# A minibinder against a Xenorhabdus tail fiber assembly protein

The starting design is an 85-residue minibinder with four helices, each of which touches its target, a tail fiber assembly protein from Xenorhabdus, or possibly one domain of it.

Target: MNYYYSAQKNGFYPVSMKQDYLHSDSWPEDGIEVDENVFTEFAGNIPPEGKMRIAGDDGLPAWGNIPQPTKEELKQQAERKKQSLLNNADKQIMRLERIIKRNIATDDEVNRLDNWELYSIELSRLDCSKGPDINWPEKPE

Starting binder: RKMSFKELSRKIISAAGNPRLAQQVIESLSDFIEENPDDLDEEDVEAFLEQNKDLFEEFIDSLPPLEREKLAEAIKEFLRDLINR

Modelled complex:
Amino acid sequence: MNYYYSAQKNGFYPVSMKQDYLHSDSWPEDGIEVDENVFTEFAGNIPPEGKMRIAGDDGLPAWGNIPQPTKEELKQQAERKKQSLLNNADKQIMRLERIIKRNIATDDEVNRLDNWELYSIELSRLDCSKGPDINWPEKPE
Amino acid sequence: RKMSFKELSRKIISAAGNPRLAQQVIESLSDFIEENPDDLDEEDVEAFLEQNKDLFEEFIDSLPPLEREKLAEAIKEFLRDLINR
């Protein structure tokens, strides 16, 4: 089976599905027909270590180095992680508060609530602009 | 049969036209899995998707149109399967 490779999209389109793509107005304008072994190498197989498929200067797929994340990308990654950890901490806090409100909490559960609240506060104060240099607090037990 | 994170990551890489977005999507999913080893429910998955909405929308929009729904559903199915582990 042959494929159409679009350098602009950096993606493969099966030739057998060309009419479906044309019907949906999504067939690439800049494609080059390649055979299945090109598809297998660049889309089927696991990329070589440290490499990603990129569009080569000749309009064909090539292996390129994984780009270093930008400062903004590192900040966004950290912000997403921080919010994910805060959401989980909120869940733990709400569950423990319910147990305490029902007057069935053990001393351990009271201590766990204190620990999760401190953890949440530490998280909320992290400066995500420091990306890879962030000291993530240790998740409570 | 449940899809492993390795299999999902391969689908993301194979479909991606934008390697930087693909890496960010994979990292976001990896962090979610590591941060939620237990006690994962549907509300957690919904919160994760909302928190990462802009990233996932940008990634999905970068795909060929016919691939968009397939890959979006694969990601959602993977996340739902985490609830049942």
């Amino acid at each position: 089976m042959n494929y159409y490779y679009s350098a602009q999209k950096n993606g493969f389109y099966p030739v057998s599905m060309k009419q479906d793509y044309l019907h949906s107005d999504s067939w690439p304008e800049d494609g080059i027909e390649v055979d299945e072994n090109v598809f297998t190498e660049f889309a089927g197989n696991i990329p070589p270590e440290g490499k990603m498929r990129i569009a080569g200067d000749d309009g064909l797929p090539a292996w390129g180095n994984i780009p270093q994340p930008t400062k903004e990308e590192l900040k966004q990654q950290a912000e997403r992680k921080k919010q994910s950890l805060l959401n989980n901490a909120d869940k733990q806090i709400m569950r423990l508060e319910r147990i305490i409100k029902r007057n069935i909490a053990t001393d351990d559960e009271v201590n766990r609530l204190d620990n999760w609240e401190l953890y949440s506060i530490e998280l909320s104060r992290l400066d995500c602009s420091k990306g890879p240099d962030i000291n993530w607090p240790e998740k409570p037990e | 049969r449940k899809m492993s994170f390795k299999e999902l990551s391969r689908k993301i890489i194979s479909a991606a036209g934008n390697p930087r977005l693909a890496q960010q999507v994979i990292e976001s999913l990896s962090d979610f899995i590591e941060e939620n080893p237990d006690d994962l429910d549907e509300e957690d998955v919904e919160a994760f998707l909302e928190q990462n909405k802009d990233l996932f929308e940008e990634f999905i929009d970068s795909l060929p149109p016919l691939e968009r729904e397939k890959l979006a559903e694969a990601i959602k199915e993977f996340l739902r399967d985490l609830i049942n582990r």

The binder's first helix and the start of its second lie against target loops and strands, around P47, R53 and P67. Its middle follows the target helix bearing R80 and K91, and its fourth helix begins beside target Y21. Nothing here is measured: every structure and effect is a computed prediction.

Each round mutates the running best, initially this design.

## Around the rim and along helix 2

Is E67->D likely to strengthen binding? No, it is probably neutral. Neither acid makes a lasting target contact from this spot in helix 4, so shortening the side chain has little to disturb.

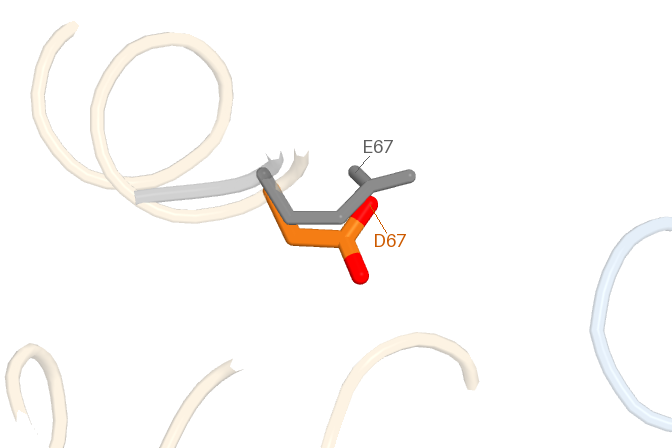
E67->D, with the old binder overlaid on the new pose and no target residue near enough to draw; close-ups show old side chains gray, new ones orange and target residues blue. Throughout, dashed lines are the polar contacts of just the one model drawn; the discussion ignores those that don't recur across predictions.

Any binding benefit from R20->D? None: it is a large predicted liability. From helix 2, the arginine rests against target P67, hydrogen-bonds to the Q68 backbone and forms a salt bridge with E73. With aspartate, the complex cannot be placed reliably. A short acid presumably lacks the reach and repels target E73.

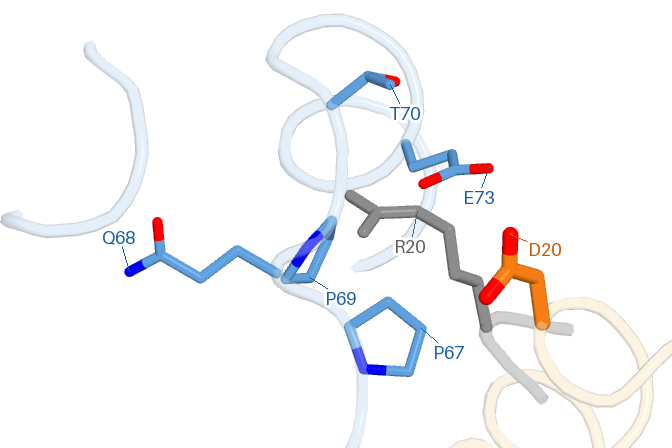
R20->D beside target P67, Q68, P69, T70 and E73.

What should we expect from Q24->H together with D39->Y? They are expected to diminish binding. Binder Q24, in helix 2, only grazes target E73, Q77 and R80, and loop residue D39 has no stable contact. The mutant's pose is uncertain, and we cannot say which mutation is responsible.

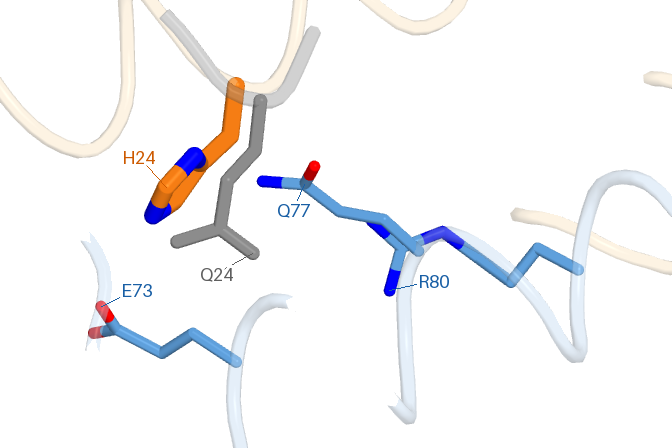
Q24->H near target E73, Q77 and R80.

Is this binder improved by R10->Y? It appears not; predicted binding stays about the same. In helix 1, arginine's hydrogen bond to the target G44 backbone gives way to tyrosine lying against target I46, perhaps an even trade.

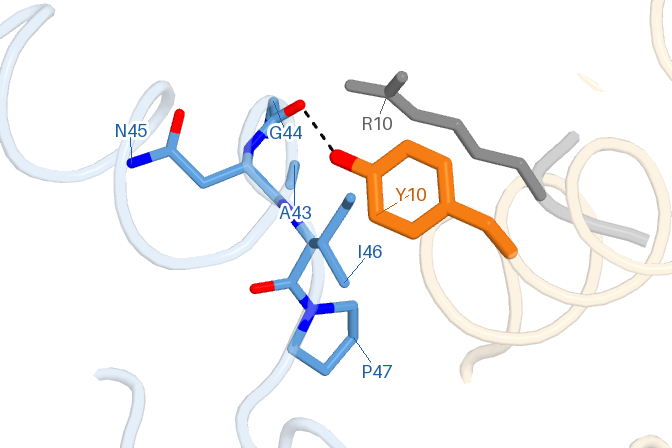
R10->Y beside target residues A43 through P47.

## The acidic loop and the ends of the site

What is the predicted effect of D41->E on binding? Neutral. Either acid in this binder loop forms a salt bridge with target K91, suggesting that the flexible lysine accommodates both lengths.

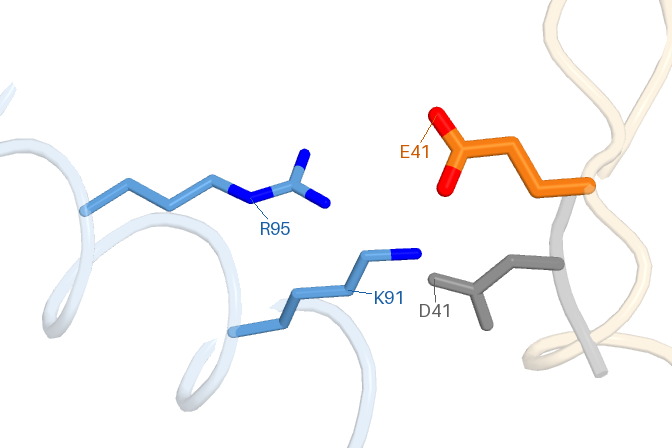
D41->E near target K91 and R95.

Would P65->V hurt how this binder sticks? No, likely no real effect. At the start of helix 4, both small nonpolar residues touch target S26. Binder P64 and L66 gain contacts with target Y21 and D20 respectively, while binder E27 loses target Q77. The starting design remains the running best.

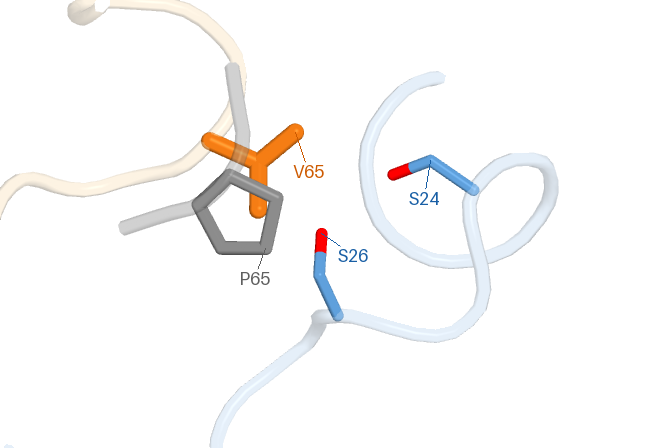
P65->V near target S24 and S26.

Are D31->F and L66->F together likely to strengthen binding? Yes, likely. In helix 2, an aspartate that merely brushed target K81 becomes a ring lying across K81, S84 and L85. In helix 4, leucine touched only target Y21, whereas phenylalanine also reaches P14 and M17, and its backbone hydrogen-bonds to Y21. Binder E35 gains a salt bridge with target K139 too.

Both rings plausibly bury more nonpolar surface, though we cannot divide the credit. The pair is carried forward.

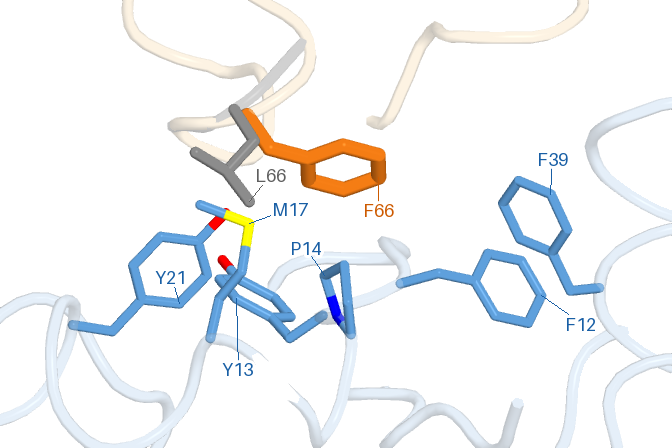
L66->F among target F12, Y13, P14, M17, Y21 and F39, with the old binder overlaid on the new pose.

## Helices 1 and 2 and their neighbors

Any benefit from Q23->D with E67->A? None: the predicted loss of binding is large. In helix 2, glutamine lies against target I66, which aspartate scarcely reaches, and binder I13, P19 and Q24 also lose contacts. Position 67 touches nothing steadily either way. A short, charged group beside a nonpolar residue is the natural suspect, but it is not tested alone.

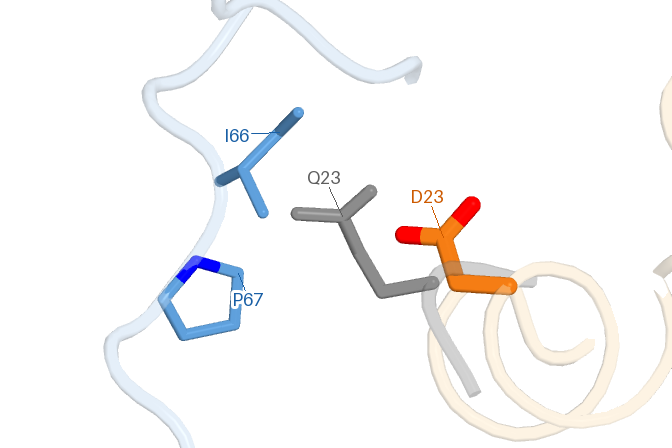
Q23->D near target I66 and P67.

What is the expected effect of R10->I? It should diminish binding. In the running best, this arginine now leans on target I46. So does isoleucine, and binder S14 even gains a contact with target A43, so the contacts do not explain the loss. Since tyrosine was tolerated earlier, a short, beta-branched side chain may simply suit this helical position less well.

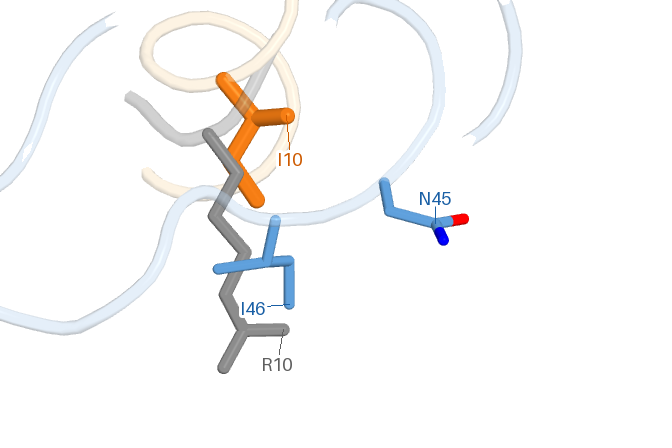
R10->I beside target N45 and I46.

Is the binder improved by I13->F with S14->M? It appears not; predicted binding worsens greatly. In helix 1, isoleucine nestles against target P47 and M52, and the serine backbone hydrogen-bonds to target R53. Their replacements only skim target R53 and A43. The pose shifts, and binder G17 and R20 lose hydrogen bonds to target N10 and Q68. Together, the larger side chains probably crowd a close fit.

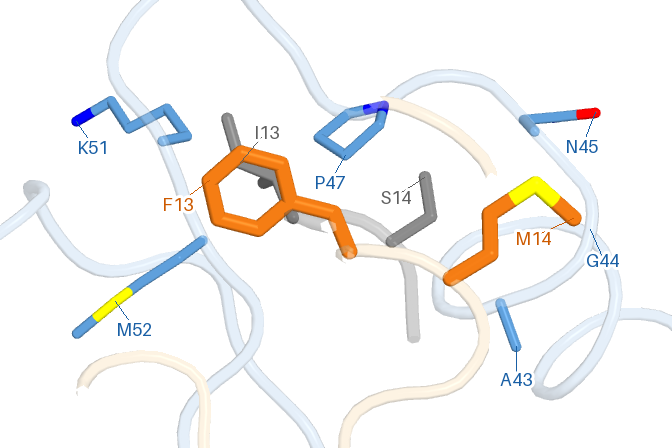
I13->F and S14->M near target A43, G44, N45, P47, K51 and M52.

What does A47->N do to predicted binding? Nothing. The alanine in helix 3 hardly meets target N87, and asparagine finds no lasting partner, so little seems at stake here.

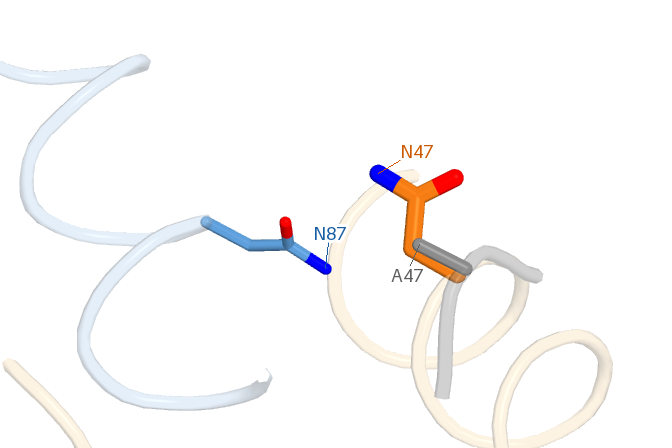
A47->N near target N87.

Would I13->F with E67->V hurt binding? Yes, it is predicted to hurt. Phenylalanine again loses isoleucine's fit against target P47 and M52, this time just brushing P47 and I66. Position 67 stays out of contact, and the bridge from binder D41 to target K91 disappears. Two losses involving F13 suggest the ring is too bulky, although it has a companion mutation each time.

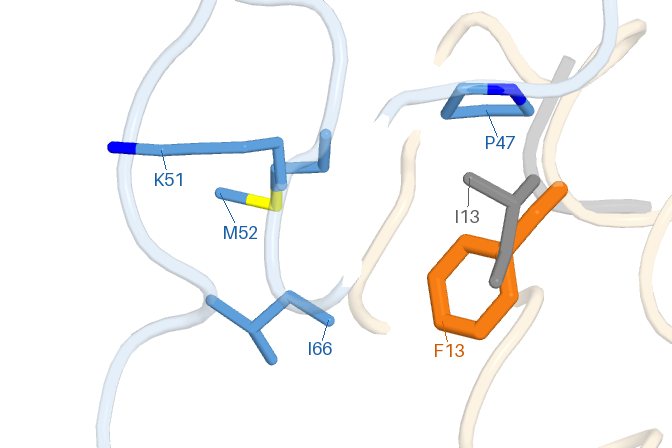
I13->F near target P47, K51, M52 and I66.

## The loops and helix 3

Are D44->E and P64->E likely to strengthen binding? No, they probably weaken it substantially. In helix 3, E44 keeps the salt bridge with target K91 and also lies against it. In the loop before helix 4, proline touched target G11 and Y13, while glutamate keeps only Y13. Binder I13, P19 and Q24 lose contacts too. Losing proline's rigidity may unsettle the fit, but neither mutation is isolated.

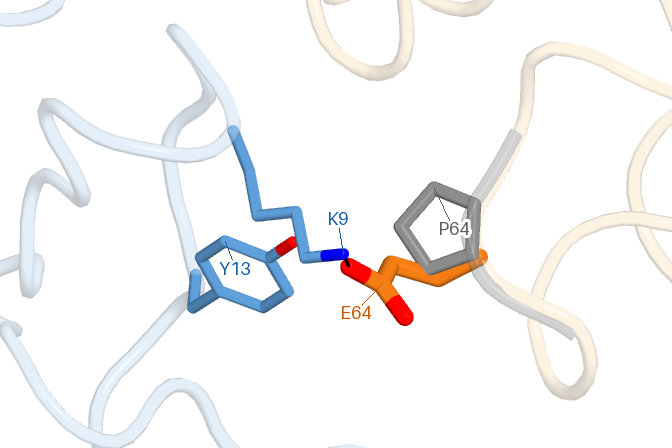
P64->E near target K9 and Y13, with the old binder overlaid on the new pose.

Any benefit from P19->Q with N36->Y? Yes, a predicted benefit. At the start of helix 2, proline touched target M52 and P67; glutamine touches M52 and R53. Loop position 36 goes from no stable contact to a glancing one with target K139. The pose shifts: binder I13 takes over from S14 in making a backbone hydrogen bond to target R53, and binder R20 loses its bond to target Q68.

The gain may come from this reseating as much as from either side chain. Both mutations join the running best.

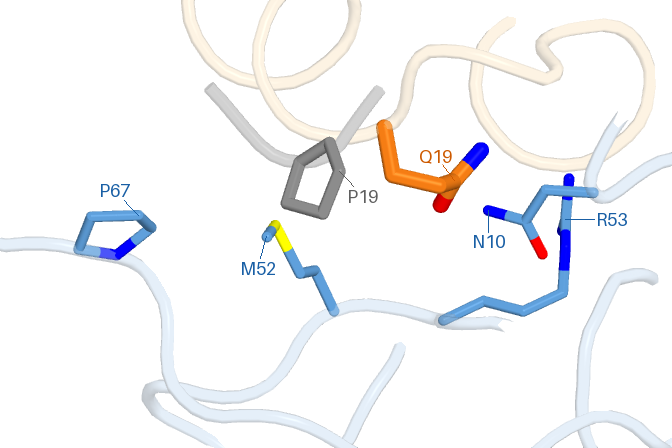
P19->Q among target N10, M52, R53 and P67.

What should we expect from Q24->E with P37->A? Essentially no effect on binding. Binder position 24 exchanges a hydrogen bond with target E73 for a salt bridge with R80. Loop position 37 loses target N88, which binder E35 and Y36 pick up. These exchanges may cancel, and the running best stands.

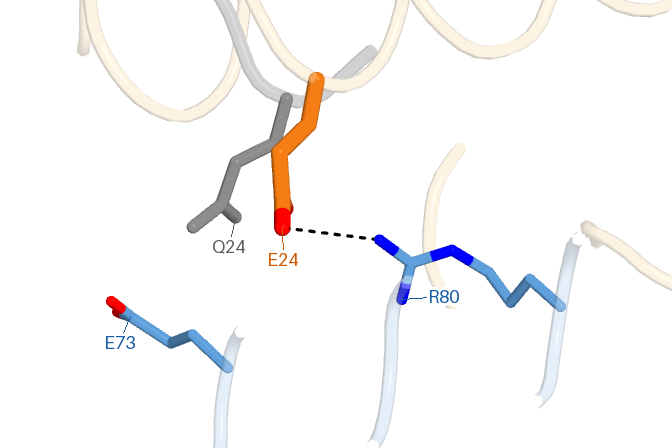
Q24->E near target E73 and R80.

Is the binder improved by Q19->P with F59->A? It appears not; predicted binding falls sharply. The restored proline keeps target M52 but loses R53. Some earlier hydrogen bonds return, yet binder I13 loses target P47 and R53, and binder G17 loses target N10. Position 59, in helix 3, has no stable target contact in either form, but its ring may support the binder's fold. We therefore cannot blame proline alone.

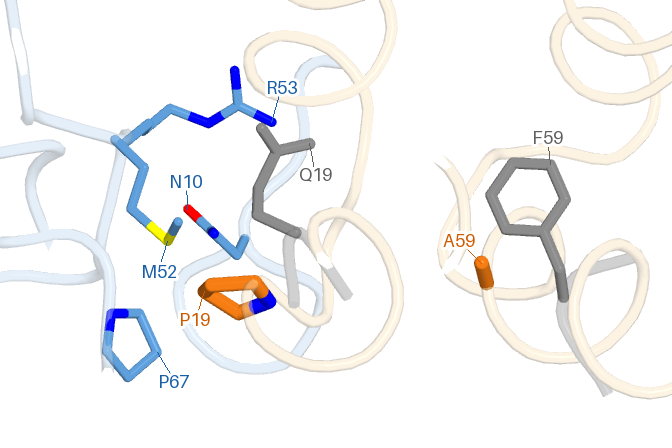
Q19->P and F59->A, with target N10, M52, R53 and P67.

What is the predicted effect of Q51->N on binding? Positive. This helix 3 residue keeps its contact with target Q83 and adds a hydrogen bond to the target R80 backbone. The shorter side chain apparently places its amide better, and the mutation is kept.

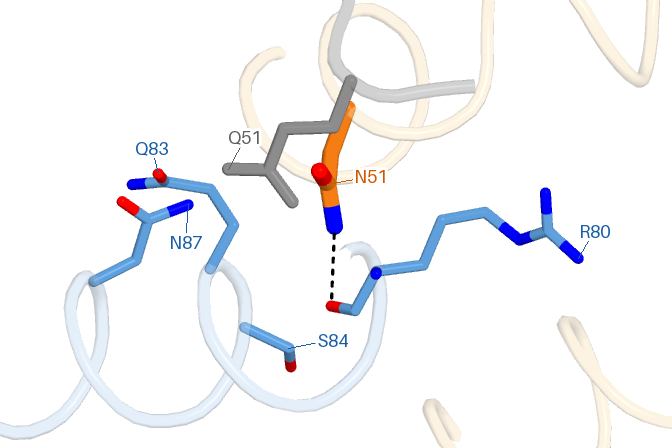
Q51->N near target R80, Q83, S84 and N87.

## The whole interface

The best design overall carries P19->Q, D31->F, N36->Y, Q51->N and L66->F. It is predicted to bind far better than the start, with a confidently modelled interface.

Final binder: RKMSFKELSRKIISAAGNQRLAQQVIESLSFFIEEYPDDLDEEDVEAFLENNKDLFEEFIDSLPPFEREKLAEAIKEFLRDLINR

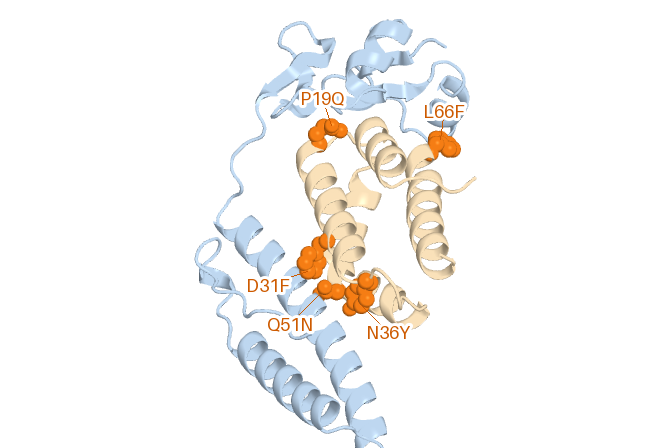
The final complex, with the target pale blue, the binder pale orange and side chains differing from the start as orange spheres.

So what does this target want? The predictions favor a long, positive side chain at binder position 20, reaching target P67, Q68 and E73. Nearby, they favor isoleucine at 13 against target P47, glutamine at 23 against target I66, and a close approach that lets the binder backbone hydrogen-bond to target N10 and R53.

They also favor phenylalanines at binder 31 and 66, covering target K81 and L85 on one side and M17 and Y21 on the other. That evidence comes as a pair, as does the evidence for binder Q19 with Y36. Asparagine at binder 51, bonding to the target R80 backbone, is the one gain traced to a single mutation. Acids at binder 35, 39, 41 and 44 complement target K139, K91 and R95.

The predictions argue against aspartate at binder 20 and isoleucine at 10. Less certainly, because these mutations come in pairs, they discourage extra bulk at 13 and 14, aspartate at 23, histidine at 24 with tyrosine at 39, and replacing binder P64 or F59.